Designing a minibinder against the sporulation protein YabP

This site on YabP, a sporulation protein from Eubacteriales, poses a mixed chemical problem. Its strands and loops set greasy side chains among charged ones and exposed backbone groups, so a helical binder must cover nonpolar surface without stranding polar atoms. The structures and outcomes below all come from a predictive model, and real binding may differ.

Target sequence: MEENCKGNVLIEDRLKLTVTGVIDVDCFDNENVILITELGTLIVSGSNFRINRLNVDIGEIIIEGEISGLVYSDGYSRKSKGSFLSKMFK

Starting binder: SSRKVIEELERIEYEAEKNGDEEWYYRQLIKLVERLSGKELPPHPSEENYRKARLIGRFYMLNIKQAESEKEAERWINELINQVEEFLERQ

Structure prediction before any mutation:
């Protein structure tokens, strides 16, 4: 029997990302996805991102695109998103 | 049109954040979907449902904005409608 967990991240072929435990989507564009999760803020970088599916009951989001990086961040603030992203990806 | 849907989703998100009123957002999202679908959708208020509605609204607003054509945007709007209807039916 599986224990309850706060969320999972699964990357398939660097082309498909499945994240559970998502509380909010702070940012989504072709190159950046920022997910507020029960485990912290998850920052996904890449190209050609499209969000494919949402299951609101488990907070599951499926993203398709070319994944180049995933980072959990404790220092992210929505108010200062521009400055934060600039420092992370420069 | 998809532009009007985006503008309304942005407006209700902004106003809800400004006022700190998650229940108001939930009710506005339901009202928007009622207008789009032509159906009555009775609410089931709870803190969990307010949070879920916020995630649904944000998710679909972002996908509608990213759509490459009006046809794609309309598909996302239909998915928003379906998701809200199913979300409320599971209550």

Every replacement is in the binder. Each variant is compared with the parent, the best design up to that point.

1. What follows from changing Lys52 to Ser and Leu62 to Ile, both in helix 3? The variant is predicted to impair binding. Lys52 lies against target Val56 and forms a salt bridge with target Asp57, whereas the short serine only grazes the valine. Ile62 meets target Val25 and Phe28 just as leucine does, so the lost lysine contacts are the likelier cause.

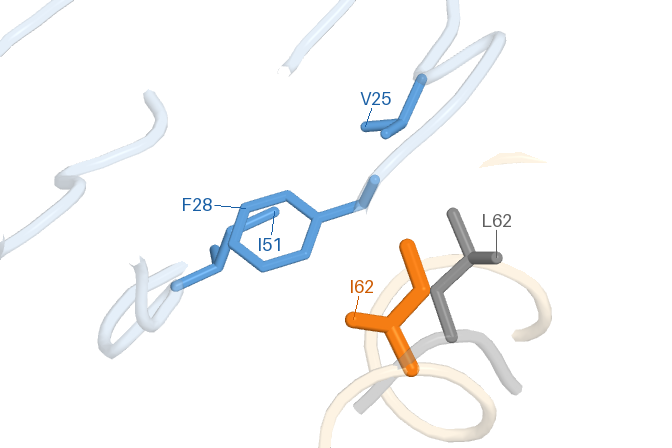
Leu62 to Ile beside target Val25, Phe28 and Ile51, with the old side chain gray, the new one orange and target residues blue. Dashes in these pictures mark polar contacts in a single prediction; a bond that most other predictions lack is treated as absent in the text.

2. How does the binder fare with Glu17 to Met in helix 1, Glu68 to Lys in a loop and Arg90 to Gln in helix 4? It is a poorer predicted binder. Their salt bridges to target Arg78, Arg50 and Asp57, respectively, disappear, and Lys68 puts a positive charge near that same Arg50. Met17 reaches target Leu85 and Phe89, apparently without offsetting the electrostatic cost.

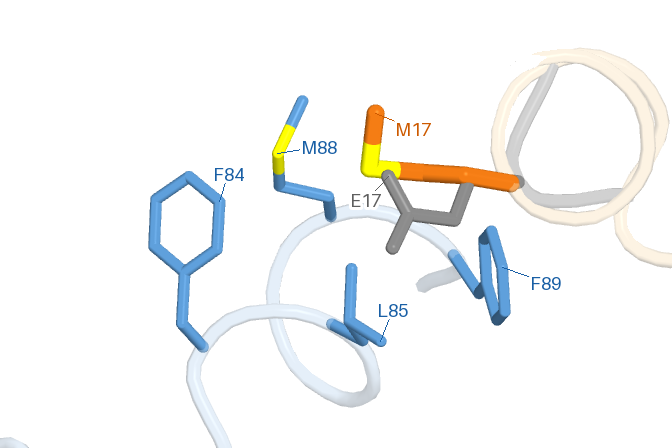
Glu17 to Met near target Phe84, Leu85, Met88 and Phe89, with the old binder laid onto the new pose.

3. What about Ile56 to His in helix 3 with Trp76 to Arg in helix 4? The pair is predicted to impair binding severely. In the parent, Ile56 rests against target Val56 and Trp76 against target Asn52. Both replacements make nonpolar surface more polar, but the variant cannot be placed reliably, so its contacts offer no explanation.

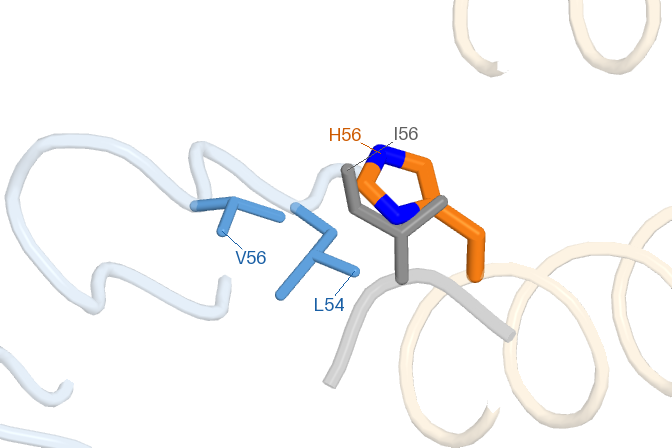
Ile56 to His, shown with target Leu54 and Val56.

4. Do Arg54 to Lys in helix 3 and Glu72 to Met in helix 4 make a difference? Predicted binding is essentially unchanged. The salt bridges from Arg54 to target Asp24 and from Glu72 and Glu68 to target Arg50 vanish, as do Gln66's hydrogen bonds. These may be dispensable, or offset by removing Arg54 from the like charge of target Arg78. The parent stays.

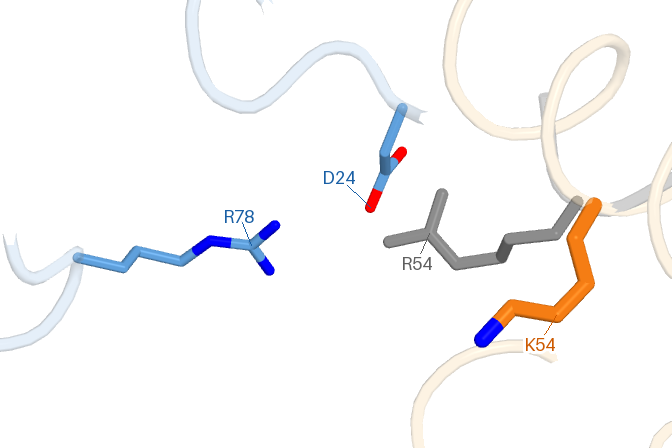
Arg54 to Lys, shown with target Asp24 and Arg78.

5. What is the effect of Glu22 to Leu in helix 2 with Gln83 to Tyr in helix 4? This is a better predicted binder and becomes the parent. Leu22 meets target Met88 and Phe89, where glutamate has no lasting contact. Tyr83 keeps glutamine's hydrogen bond to the backbone of target Leu54, adds one to that of target Val56, and lays its ring against both residues. The pose shifts, bringing binder Leu55 and Phe87 onto the same valine. Greater nonpolar burial plausibly helps, though either replacement could be responsible.

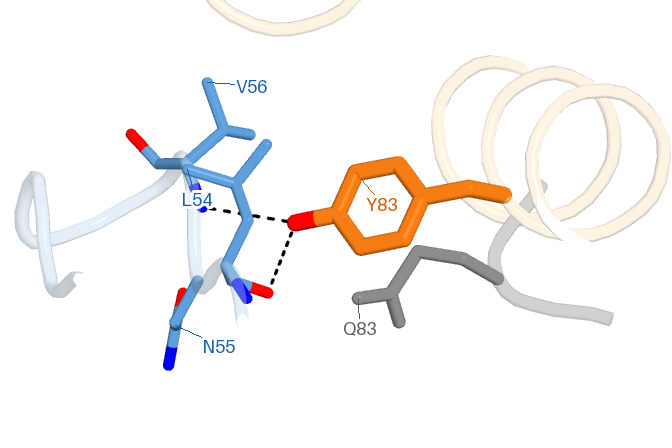
Gln83 to Tyr beside target Leu54, Asn55 and Val56.

6. How do Arg51 to Phe and Phe59 to Met, both in helix 3, turn out? Together they are predicted to impair binding sharply. Arg51 only brushes target Phe89, while Phe51 engages it and target Leu85. Met59 keeps target Ile51 and Leu54, trading target Arg53 for Val25, Phe28 and Ile61. Binder Leu62 loses target Val25, but the otherwise richer contacts do not explain the decline.

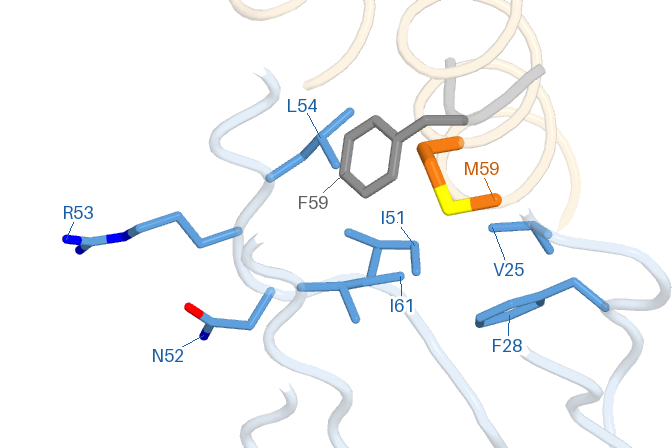
Phe59 to Met among target Val25, Phe28, Ile51, Leu54 and Ile61.

7. And if Phe59 to His and Gln66 to Phe in helix 3 accompany Tyr83 to Ala? The result is a far poorer predicted binder, with no trustworthy placement. Histidine brings polarity to a position facing target Ile51 and Leu54, and phenylalanine cannot repeat Gln66's hydrogen bond to the backbone of target Phe49. Alanine removes the tyrosine's ring and hydroxyl. Any of these could contribute.

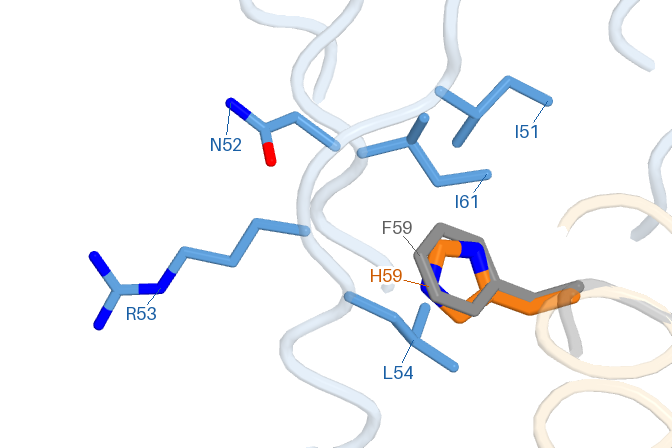
Phe59 to His, shown with target Ile51, Arg53, Leu54 and Ile61.

8. What comes of Gly20 to Arg in a loop, with Phe59 to Val and Gln66 to Arg? The combination is predicted to improve binding and becomes the parent. Arg66 retains target Phe28 and the hydrogen bond to target Phe49's backbone. It leaves target Arg50, lies along target Asp29 and hydrogen bonds to target Asn30, an acidic, polar stretch that should suit arginine. Val59 still covers target Ile51 and Leu54, so an aromatic ring seems unnecessary there. Arg20 merely skims target Phe84 and Met88. The credit cannot be divided.

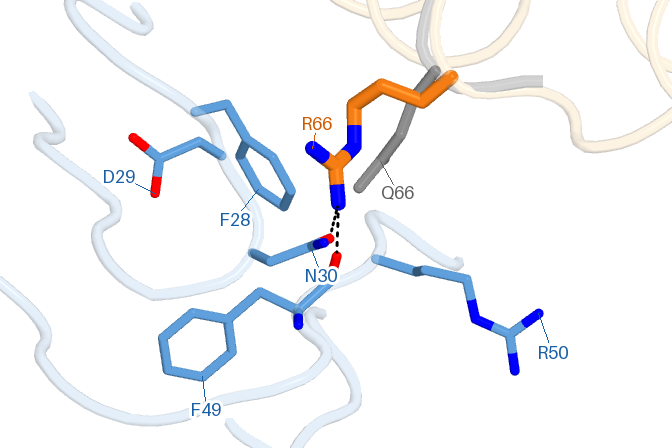
Gln66 to Arg beside target Phe28, Asp29, Asn30, Phe49 and Arg50.

9. How does the design respond to Glu17 to Asp, plus Glu47 to Gln and Leu55 to Val in helix 3? It becomes a much poorer predicted binder. Leu55 reaches target Asp24 and Leu54, but the shorter valine meets only target Val56. Asp17 loses glutamate's contact with target Phe84, and position 47 stays off the interface. Lost reach at the central position 55 is a plausible cause, though it is not isolated.

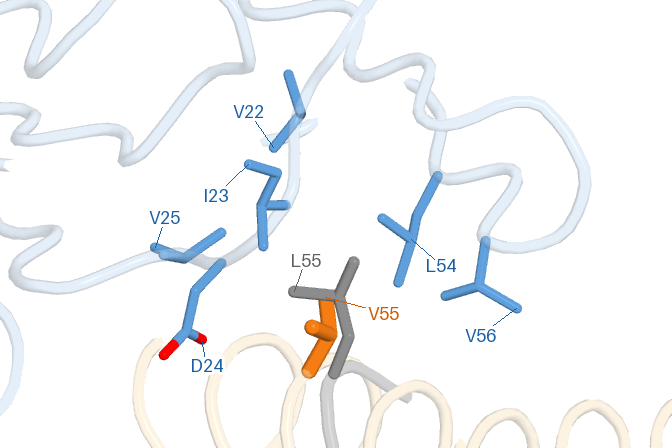
Leu55 to Val near target Val22, Asp24, Leu54 and Val56.

10. What does Asn63 to Met in helix 3 do alone? It is predicted to improve binding and is carried into the parent. Asparagine hardly reaches target Ile51, whereas methionine settles against it. A longer, flexible, nonpolar side chain probably covers that isoleucine better. The gain comes even though binder Arg51 loses target Phe89 and Tyr83 no longer lies against target Leu54.

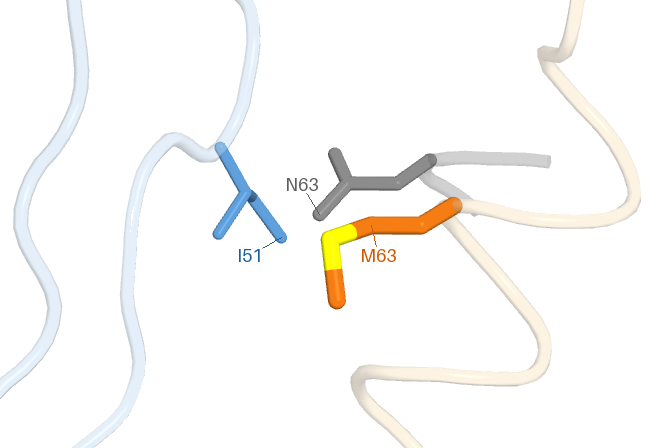
Asn63 to Met beside target Ile51.

11. Does Lys71 to Glu in helix 4 matter? Predicted binding stays about level, and the parent is retained. Neither side chain has a persistent target contact, which probably explains why reversing the charge has so little effect.

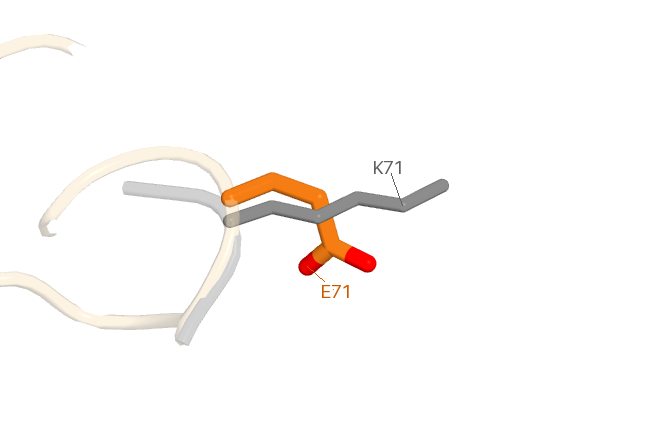
Lys71 to Glu, with no target residue close enough to draw.

12. What happens with Glu17 to Ile, Arg58 to Gly in helix 3 and Phe87 to Tyr in helix 4? These are predicted to impair binding heavily. Arg58 hydrogen bonds to the backbone of target Val25 and Asp26. Glycine cannot replace those side-chain bonds and may also loosen the helix. Ile17 gains target Phe84, Lys87 and Met88, and Tyr87 keeps target Val56, so suspicion falls on position 58.

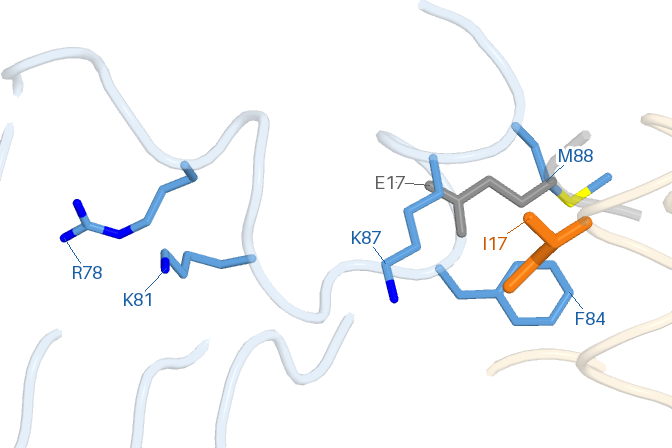
Glu17 to Ile near target Phe84, Lys87 and Met88.

13. How does Glu17 to Leu fare alongside Arg58 to Ser? The variant is a far poorer predicted binder. Leu17 picks up the same partners as isoleucine. Serine, although polar, appears too short to reach the target backbone, and binder Arg54 also loses its salt bridge to target Asp24. This again points to Arg58, though position 17 changes in both variants.

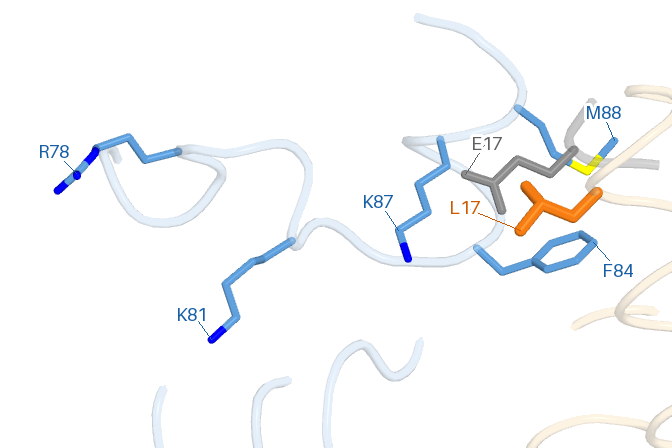
Glu17 to Leu near target Phe84, Lys87 and Met88.

14. What of Arg58 to Ala, Tyr60 to Leu and Met63 to Leu, all in helix 3? They are predicted to impair binding greatly, and the model finds no dependable arrangement. In the parent, Tyr60 contacts target Leu54 and Met63 covers target Ile51, so their replacements may share the blame. Still, alanine favors helices, hinting that Arg58's hydrogen bonds matter beyond helix stability.

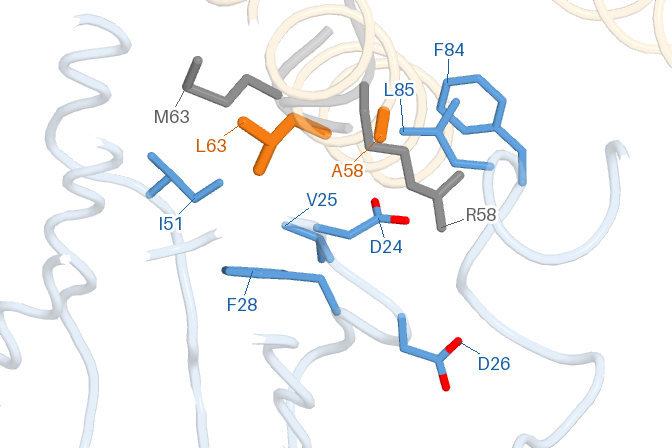
Arg58 to Ala and Met63 to Leu, shown with target Val25, Asp26, Phe28 and Ile51.

15. What results from Ile56 to Leu with Arg90 to His? Predicted binding scarcely moves, so the parent stands. Leucine preserves isoleucine's nonpolar contacts with target Leu54 and Val56. His90 gives up the salt bridge to target Asp57, and Glu72 loses its bridge to target Arg50, suggesting that neither is essential.

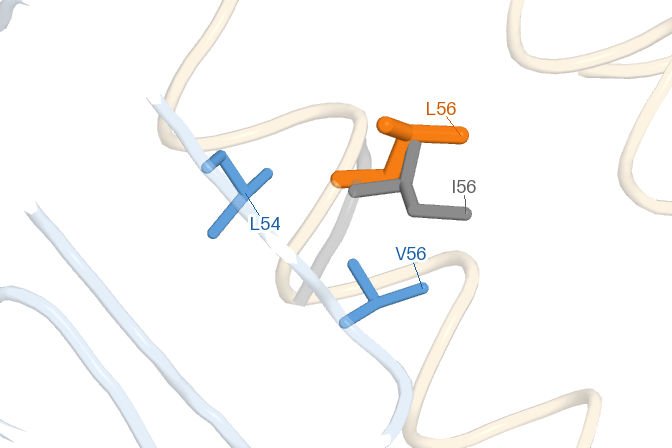
Ile56 to Leu beside target Leu54 and Val56.

16. How do Glu72 to Leu, Phe87 to Trp and Arg90 to Lys, all in helix 4, compare with the parent? The variant is a comparable predicted binder and is not adopted. Trp87 keeps the aromatic contact with target Val56, and Lys90 preserves the salt bridge to target Asp57. Leu72 drops the bridge to target Arg50, which again appears expendable.

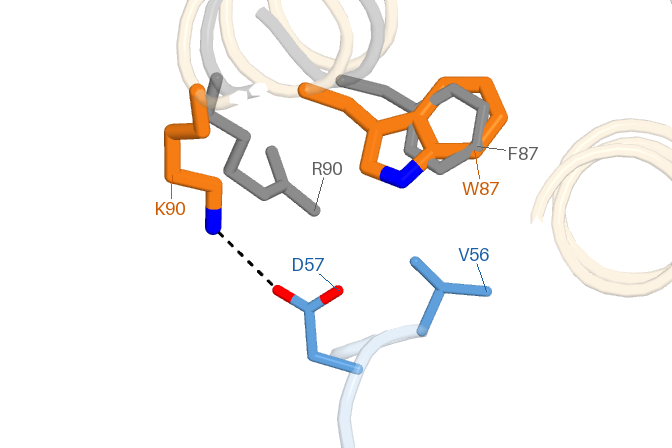
Phe87 to Trp and Arg90 to Lys beside target Val56 and Asp57.

The best design is variant 10, a far better predicted binder than the start, with a confidently modelled interface. It carries Gly20 to Arg, Glu22 to Leu, Phe59 to Val, Asn63 to Met, Gln66 to Arg and Gln83 to Tyr.

Final binder: SSRKVIEELERIEYEAEKNRDLEWYYRQLIKLVERLSGKELPPHPSEENYRKARLIGRVYMLMIKRAESEKEAERWINELINYVEEFLERQ

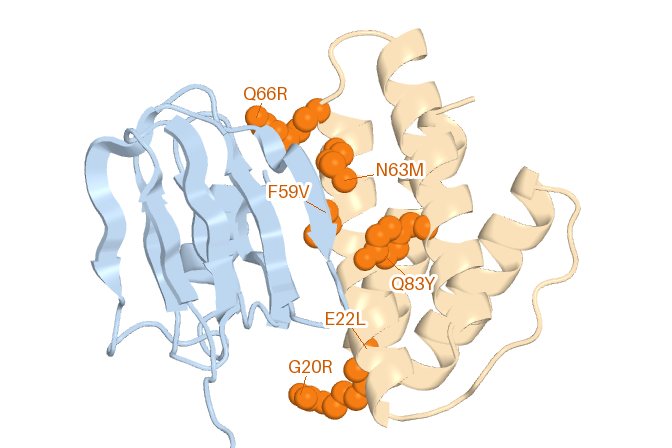
The whole final complex, with the target pale blue, the binder pale orange and side chains that differ from the start as orange spheres.

The predictions favor a nonpolar face on helix 3 covering target Val25, Phe28, Ile51, Leu54 and Val56. The binder supplies Leu55, Ile or Leu at 56, Val59, Tyr60, Leu62 and Met63, whose benefit is the only one shown in isolation. Around this face, they favor long polar side chains: Arg58 for the backbone of target Val25 and Asp26, Arg66 for target Asn30 and the Phe49 backbone, and Lys52 for target Asp57. On helix 4, Tyr83 combines backbone hydrogen bonds with nonpolar contact, and an aromatic residue at 87 covers target Val56.

Binder positions 54, 71, 72 and 90 appear more forgiving. The predictions argue against shortening binder residues 52, 55 or 58, putting histidine at 56 or 59, or placing positive charge at 68, though all of these come from combined replacements. They also give no reason to trade established polar contacts for extra nonpolar ones near the target's C-terminus.